Scientist: The target is the head-to-tail stopper from Caudoviricetes: MGASDFELRINRKLTDWFISRDPSEITLQTRIKQNRPGGSHRWMAGPSRLPQSFKIIYPGGDGIVITAEGKTRRFDFIIVGSYDADLAIDDFWVEGDQKYVIEYLFPYNGYEVKGGGVTHGSEPNHG

The starting design is a 65-residue minibinder: MSEEVKDRFSKAVEEFLFKENGTMLQIFFKAYEKLRDELRAAGEEEELREVLAYDGEGFWEDLLQ

Structure prediction before any mutation:
């Protein structure tokens, strides 16, 4: 049984309010997987998305969440966007010395786009 | 509603959004309950009175203005 149109409108407004309290303007970069002969792969840059406002939520503790499938997963952050936000797995952005990568999208519910991701710090190359 | 109460409420929403699944309305209700209980425990009567005055739908209407 799905939500009514009225409930979708309310949840969309609440989502927008929540984002507006402390938004982050983010230009996501996409990645394209390129398959190679012999079964190997490489990742190539895809187009950047248009700038968008998201709410980024960091854990106060261990970062464990329960996904919609009921599995436990660890994320360094949760990202929340409006119902029409443009967000996909493997999208990333860089801020300072941190790279943020989207690893999971929660099932779309009609009023928000929500994902989970991890951060990577800049690491020196060591031999 | 004061900006200070709105900020506290927004932080409560963040706590539930990270750990729980549910509609935004369901999460907002849990955050409302948490804020109410925290104000009650801290003895912050003026802010508590402000939050209780909006019980239910009134609370959402003020937020969405």
């Amino acid at each position: 049984m799905g939500a009514s149109d009225f409930e979708l409108r309310i949840n969309r407004k609440l989502t927008d309010w929540f984002i507006s309290r402390d938004p982050s303007e983010i230009t996501l970069q996409t990645r394209i997987k390129q398959n190679r002969p012999g079964g190997s792969h490489r990742w190539m840059a895809g187009p950047s998305r248009l700038p968008q406002s998201f709410k980024i939520i960091y854990p106060g503790g261990d970062g464990i969440v329960i996904t919609a499938e009921g599995k436990t997963r660890r994320f360094d952050f949760i990202i929340v966007g409006s119902y029409d936000a443009d967000l996909a797995i493997d999208d990333f952005w860089v801020e300072g010395d941190q790279k943020y990568v989207i690893e999971y999208l929660f099932p779309y519910n009609g009023y928000e786009v929500k994902g989970g991701g991890v951060t990577h710090g800049s690491e020196p190359n060591h031999g | 509603m004061s900006e200070e109460v709105k900020d506290r409420f927004s932080k409560a929403v963040e706590e539930f959004l990270f750990k729980e699944n549910g509609t935004m309305l369901q999460i907002f209700f849990k955050a409302y309950e948490k804020l109410r209980d925290e104000l009650r425990a801290a003895g912050e009567e003026e802010e508590l009175r402000e939050v209780l005055a909006y019980d239910g739908e009134g609370f959402w209407e003020d937020l969405l203005q």

How does it sit on the target?

Colleague: All structures and binding changes here are computed predictions, not measurements. The binder's first helix lies across target Trp17, Phe18 and Arg21 and reaches the strands around Ile57. Its second helix meets target Asn11, Leu14 and Tyr111, and its fourth rests against Lys13, Leu14 and Trp17.

Scientist: Take that as the template, meaning the best design so far. What does D7Y do to the first helix, where Asp7 forms a salt bridge with target Arg21?

Colleague: It ranks about the same, so the template stays. Tyr7 only grazes Arg21, and binder Lys6 leaves target Trp17. The bridge may be dispensable because binder Glu3 also pairs with that arginine.

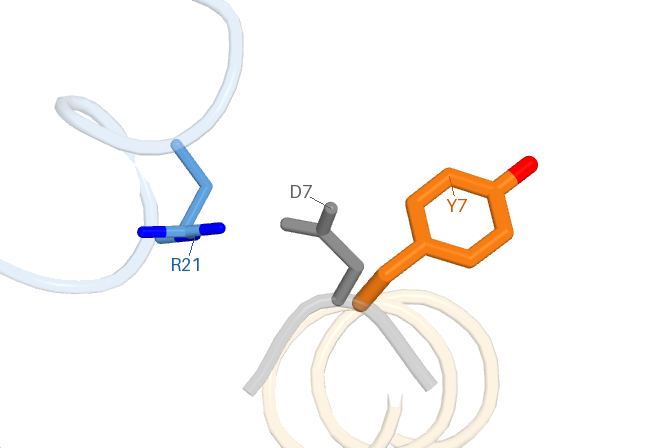
D7Y beside target Arg21, with the old side chain gray, the new one orange and the target blue. Only one of the repeated predictions is pictured each time, with dashes for its possible hydrogen bonds; the text goes by what most predictions agree on, which may be fewer bonds.

Scientist: And E57F? Glu57, in the fourth helix, has no lasting contact with the target.

Colleague: The predicted effect is neutral, and Glu57 stays. The phenylalanine finds no steady partner either.

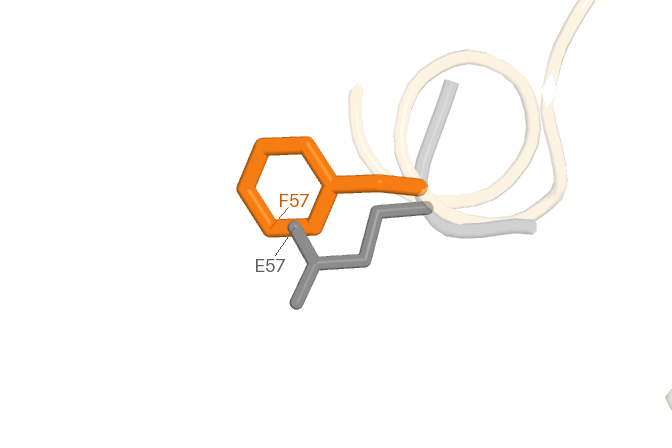
E57F, with no target residue near enough to show.

Scientist: E3D shortens the first-helix glutamate that pairs with target Arg21. What happens?

Colleague: Predicted affinity is essentially unchanged, as is the template. Aspartate still makes the salt bridge, so either acid seems to serve.

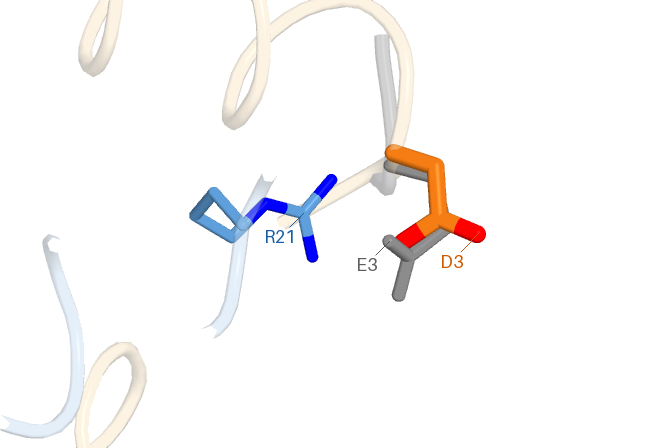
E3D beside target Arg21.

Scientist: What about K6R? Lys6 lies against target Trp17 and Arg21.

Colleague: It is about level by the score and is not kept. Arg6 touches only Arg21, suggesting that its contact with the tryptophan matters little.

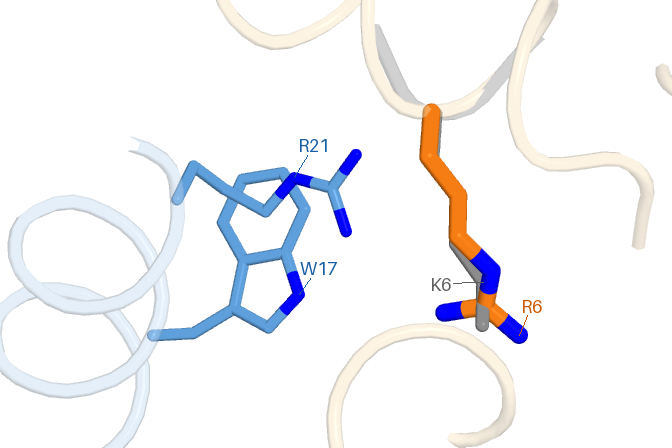
K6R with target Trp17 and Arg21.

Scientist: In the second helix, Phe28 rests on target Leu14 and Trp17. How does F28I fare?

Colleague: It ranks worse, so Phe28 stays. Isoleucine reaches the same residues, but the surroundings shift. Binder Leu63 gains target Leu14, while binder Lys6 and Ser10 lose Trp17, and binder Met24 stops packing against Asn11. The broad ring probably fills this hydrophobic patch better.

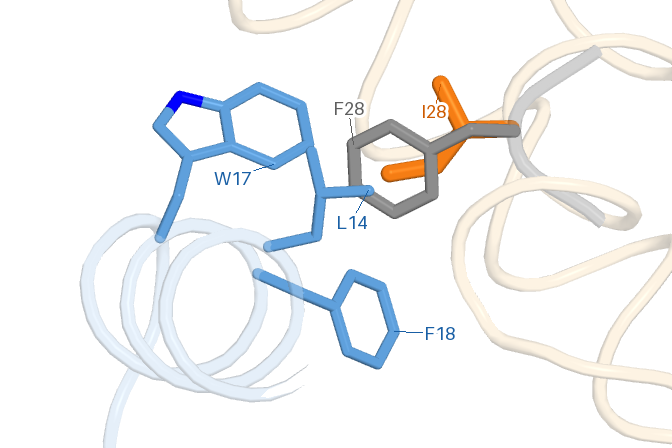
F28I with target Leu14, Trp17 and Phe18.

Scientist: And T23S? Thr23, in the loop before that helix, just brushes target Asn11 and Tyr111.

Colleague: The ranking hardly moves, and Thr23 remains. Serine lies against Tyr111 and hydrogen-bonds to it through its backbone, with no evident benefit.

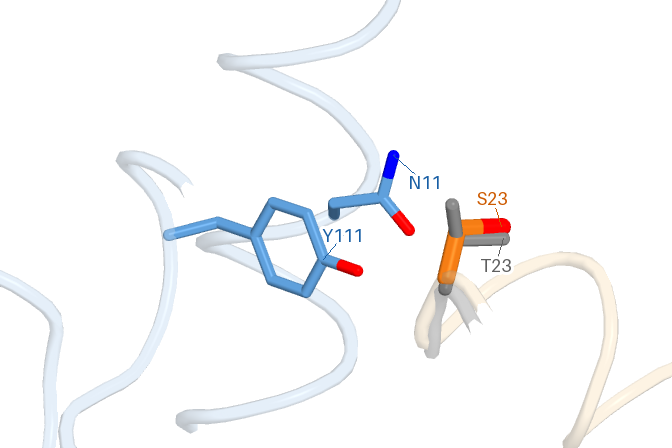
T23S with target Asn11 and Tyr111.

Scientist: The binder's own Phe18, in the first helix, contacts target Ile57, Tyr58, Pro59, Gly63, Val65, Phe77 and Ile78. What does F18V do?

Colleague: It is expected to enhance affinity, and this design becomes the template. Valine retains only Val65 from that patch, and binder Leu17 loses its backbone hydrogen bond to target Lys114. However, Val18 forms a backbone-to-backbone hydrogen bond with target Ile66. A smaller side chain may let the main chain approach that strand.

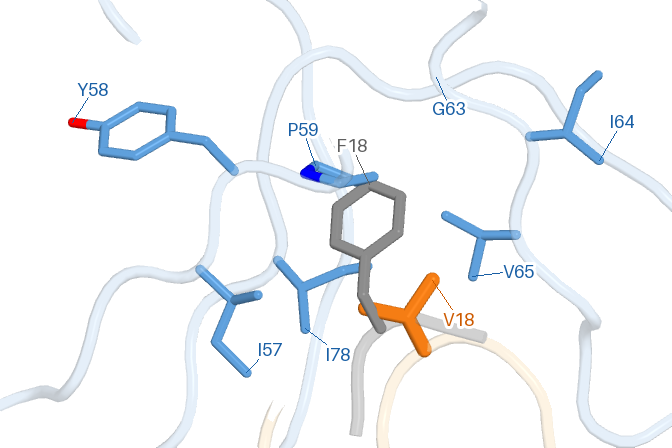
F18V with target residues including Ile57, Pro59, Val65 and Ile78.

Scientist: In this template, binder Phe28 touches target Leu14, Trp17 and Phe18. What about F28K?

Colleague: Predicted affinity is far lower, and the mutation is dropped. Lysine holds only Leu14. The bond to target Ile66 disappears, as does the packing of binder Met24 against Thr15 and binder Leu25 against Leu14. A flexible, charged side chain probably suits this greasy surface even less than isoleucine does.

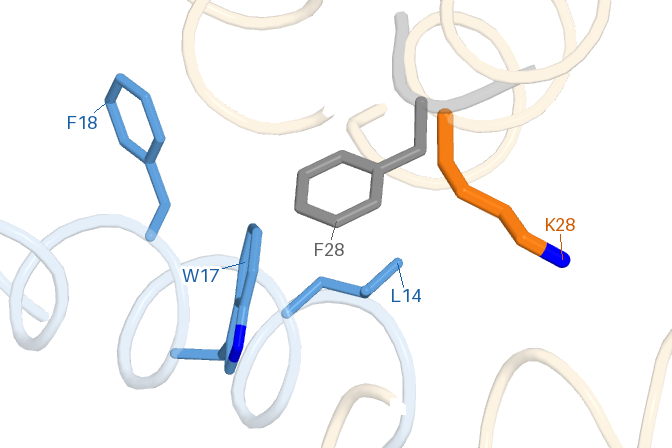
F28K with target Leu14, Trp17 and Phe18.

Scientist: Lys19, at the end of the first helix, now hydrogen-bonds to the backbone of target Ile64. How does K19R compare?

Colleague: It ranks about equally, so Lys19 stays. Arginine makes a salt bridge with target Asp62 instead, and binder Thr23 loses its packing against target Tyr111. One polar contact seems to substitute for another.

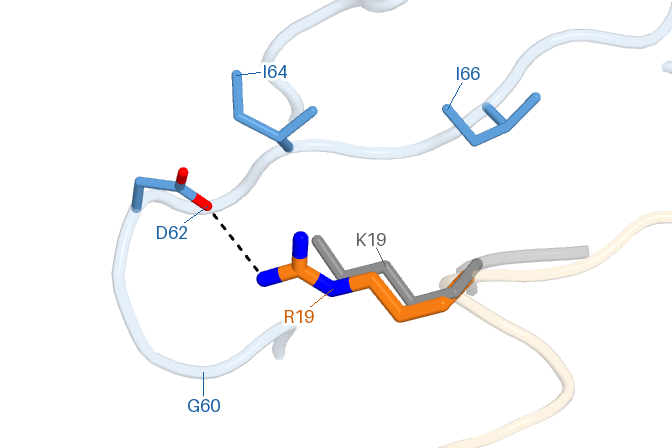
K19R with target Gly60, Asp62, Ile64 and Ile66.

Scientist: And M24S? Met24, in the second helix, nestles among target Asn11, Leu14 and Thr15, with a backbone hydrogen bond to Asn11.

Colleague: The predicted effect is negative, and Met24 stays. Serine touches target Asn11 and Tyr111 and hydrogen-bonds with Thr15 and Tyr111. It loses Leu14, though, and binder Phe28 loses target Phe18. The polar gains apparently cannot replace the hydrophobic packing.

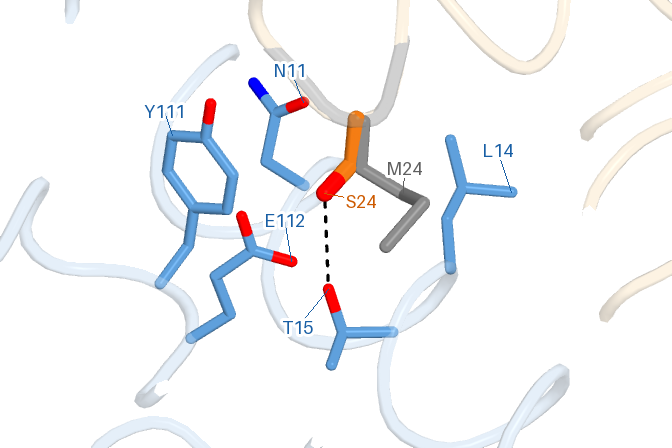
M24S with target Asn11, Leu14, Thr15, Tyr111 and Glu112.

Scientist: What of F16V? Phe16 is in the first helix, without any stable target contact.

Colleague: That design is superior by the score and becomes the template, with F18V retained. Val16 also stays off the target. Elsewhere, binder Ser10 gains a hydrogen bond to target Lys55, while binder Val18 loses target Val65. The helix may settle differently, but any such effect is indirect.

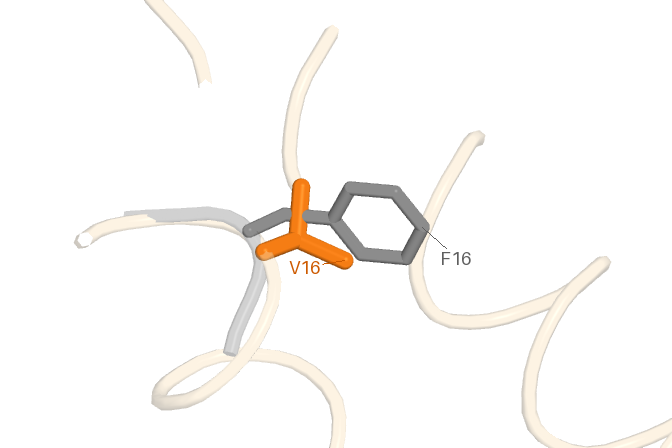
F16V, with no target residue close enough to draw.

Scientist: On the same helix, Glu14 lies against target Phe18, Lys55 and Ile57 and forms a salt bridge with the lysine. What does E14F give?

Colleague: It is expected to reduce affinity and is set aside. The ring keeps Phe18 and Ile57 but loses Lys55, and binder Val18 loses its bond to target Ile66. This position likely needs charge pairing as well as packing.

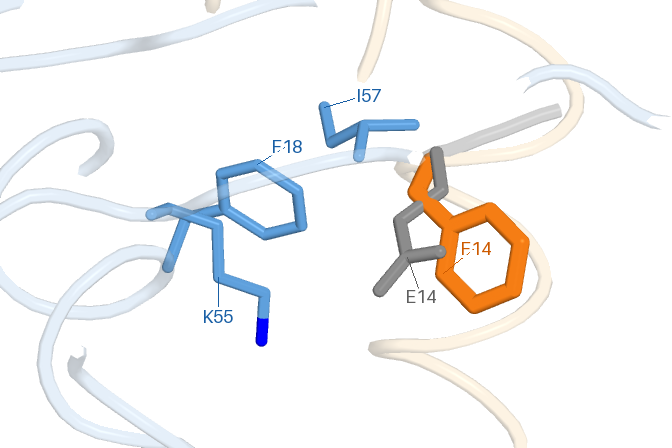
E14F with target Phe18, Lys55 and Ile57.

Scientist: Binder Met24 now contacts target Asn11, Leu14, Thr15 and Tyr111, with backbone hydrogen bonds to Asn11 and Tyr111. How about M24I?

Colleague: It is inferior by the score, so methionine remains. Isoleucine preserves the contacts with Asn11 and Leu14 but gives up Thr15 and Tyr111. Taken with M24S, this suggests the site favors a side chain that is long and flexible as well as hydrophobic.

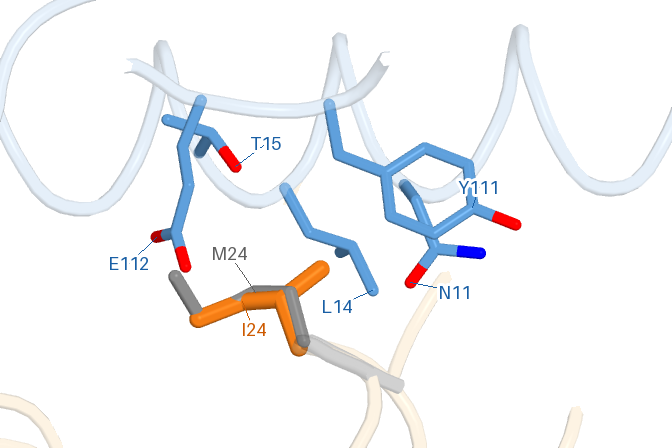
M24I with target Asn11, Leu14, Thr15, Tyr111 and Glu112.

Scientist: Trp60, in the fourth helix, only skims target Leu14. What happens with W60I?

Colleague: Predicted affinity is higher, and the mutation joins the template. Isoleucine is just as marginal against Leu14, so the contacts do not explain the gain.

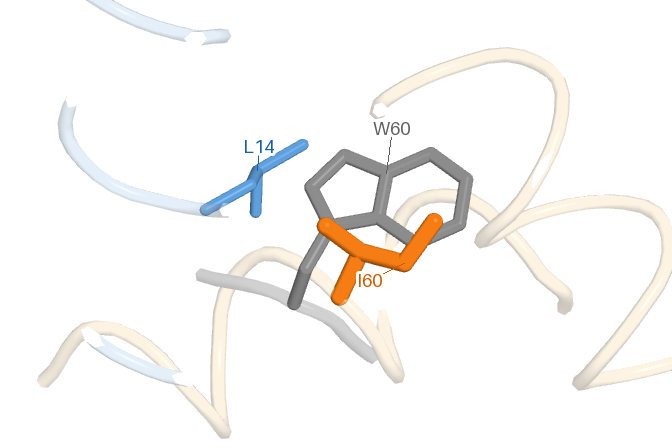
W60I beside target Leu14.

Scientist: And L52S, in the third helix, where Leu52 makes no persistent target contact?

Colleague: There is no appreciable predicted effect, and Leu52 stays. Serine likewise sits outside the interface.

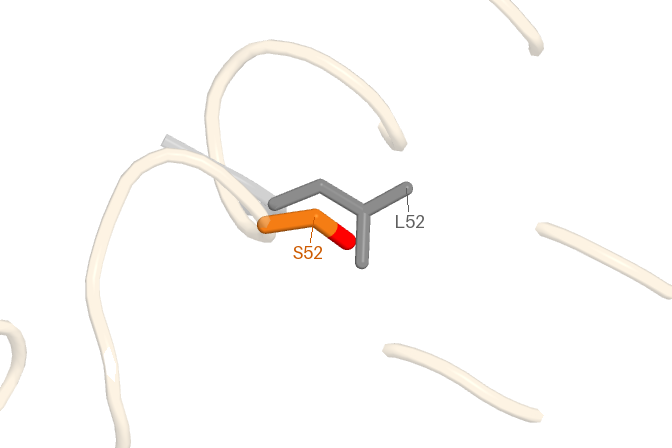
L52S, with no target residue near enough to appear.

Scientist: Binder Ser10 touches target Trp17 and Arg21 and hydrogen-bonds to Lys55. How does S10T do?

Colleague: It ranks alongside the template and is not adopted. Threonine touches target Phe18 and Arg21 and lacks the Lys55 bond. Binder Leu63 gains a backbone hydrogen bond to target Trp17, while binder Met24 stops packing against target Tyr111. These changes may cancel out.

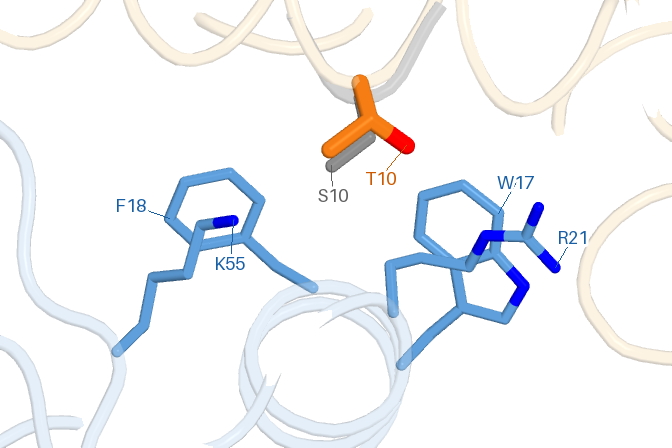
S10T with target Trp17, Phe18, Arg21 and Lys55.

Scientist: A turn along the first helix, Val13 rests on target Phe18. What about V13E?

Colleague: The design ranks worse, and Val13 stays. Glutamate still touches the ring, so the likely cost is partly burying a charge against a nonpolar surface.

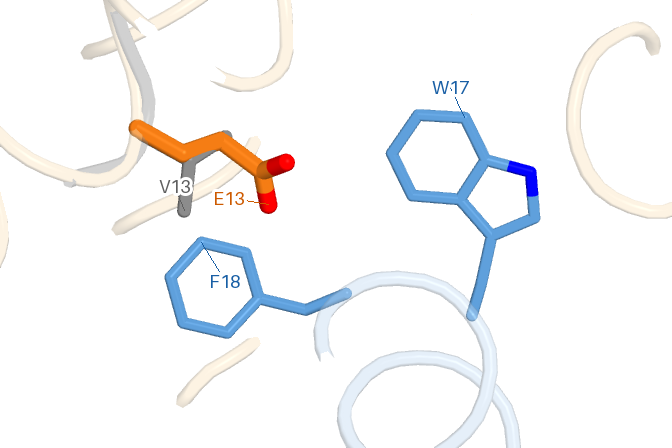
V13E with target Trp17 and Phe18.

Scientist: Which design is best overall?

Colleague: The one carrying F16V/F18V/W60I: MSEEVKDRFSKAVEEVLVKENGTMLQIFFKAYEKLRDELRAAGEEEELREVLAYDGEGFIEDLLQ

It ranks far better than the start, and its interface is predicted with confidence.

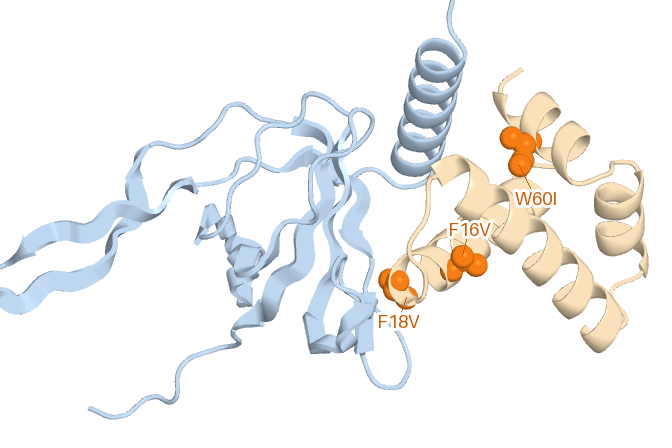
The whole final complex, with the target pale blue, the binder pale orange and the side chains of F16V/F18V/W60I as orange spheres.

Scientist: So what does this target want from a binder?

Colleague: The predictions favor hydrophobic cover for target Leu14, Trp17 and Phe18, supplied by an aromatic ring at binder position 28, a long, flexible methionine at 24 and a nonpolar residue at 13. They also favor an acid at binder position 14 to pair with target Lys55, and a compact valine at 18, whose backbone bonds to target Ile66. Valine at binder position 16 and isoleucine at 60 are preferred to the original aromatics, for unclear reasons.

The mutations tried around target Arg21, and at binder positions 19, 23, 52 and 57, make little difference. What the predictions disfavor is putting a charge at 13 or 28, removing the ring at 28, using a short or branched side chain at 24, or trading the acid at 14 for an aromatic ring.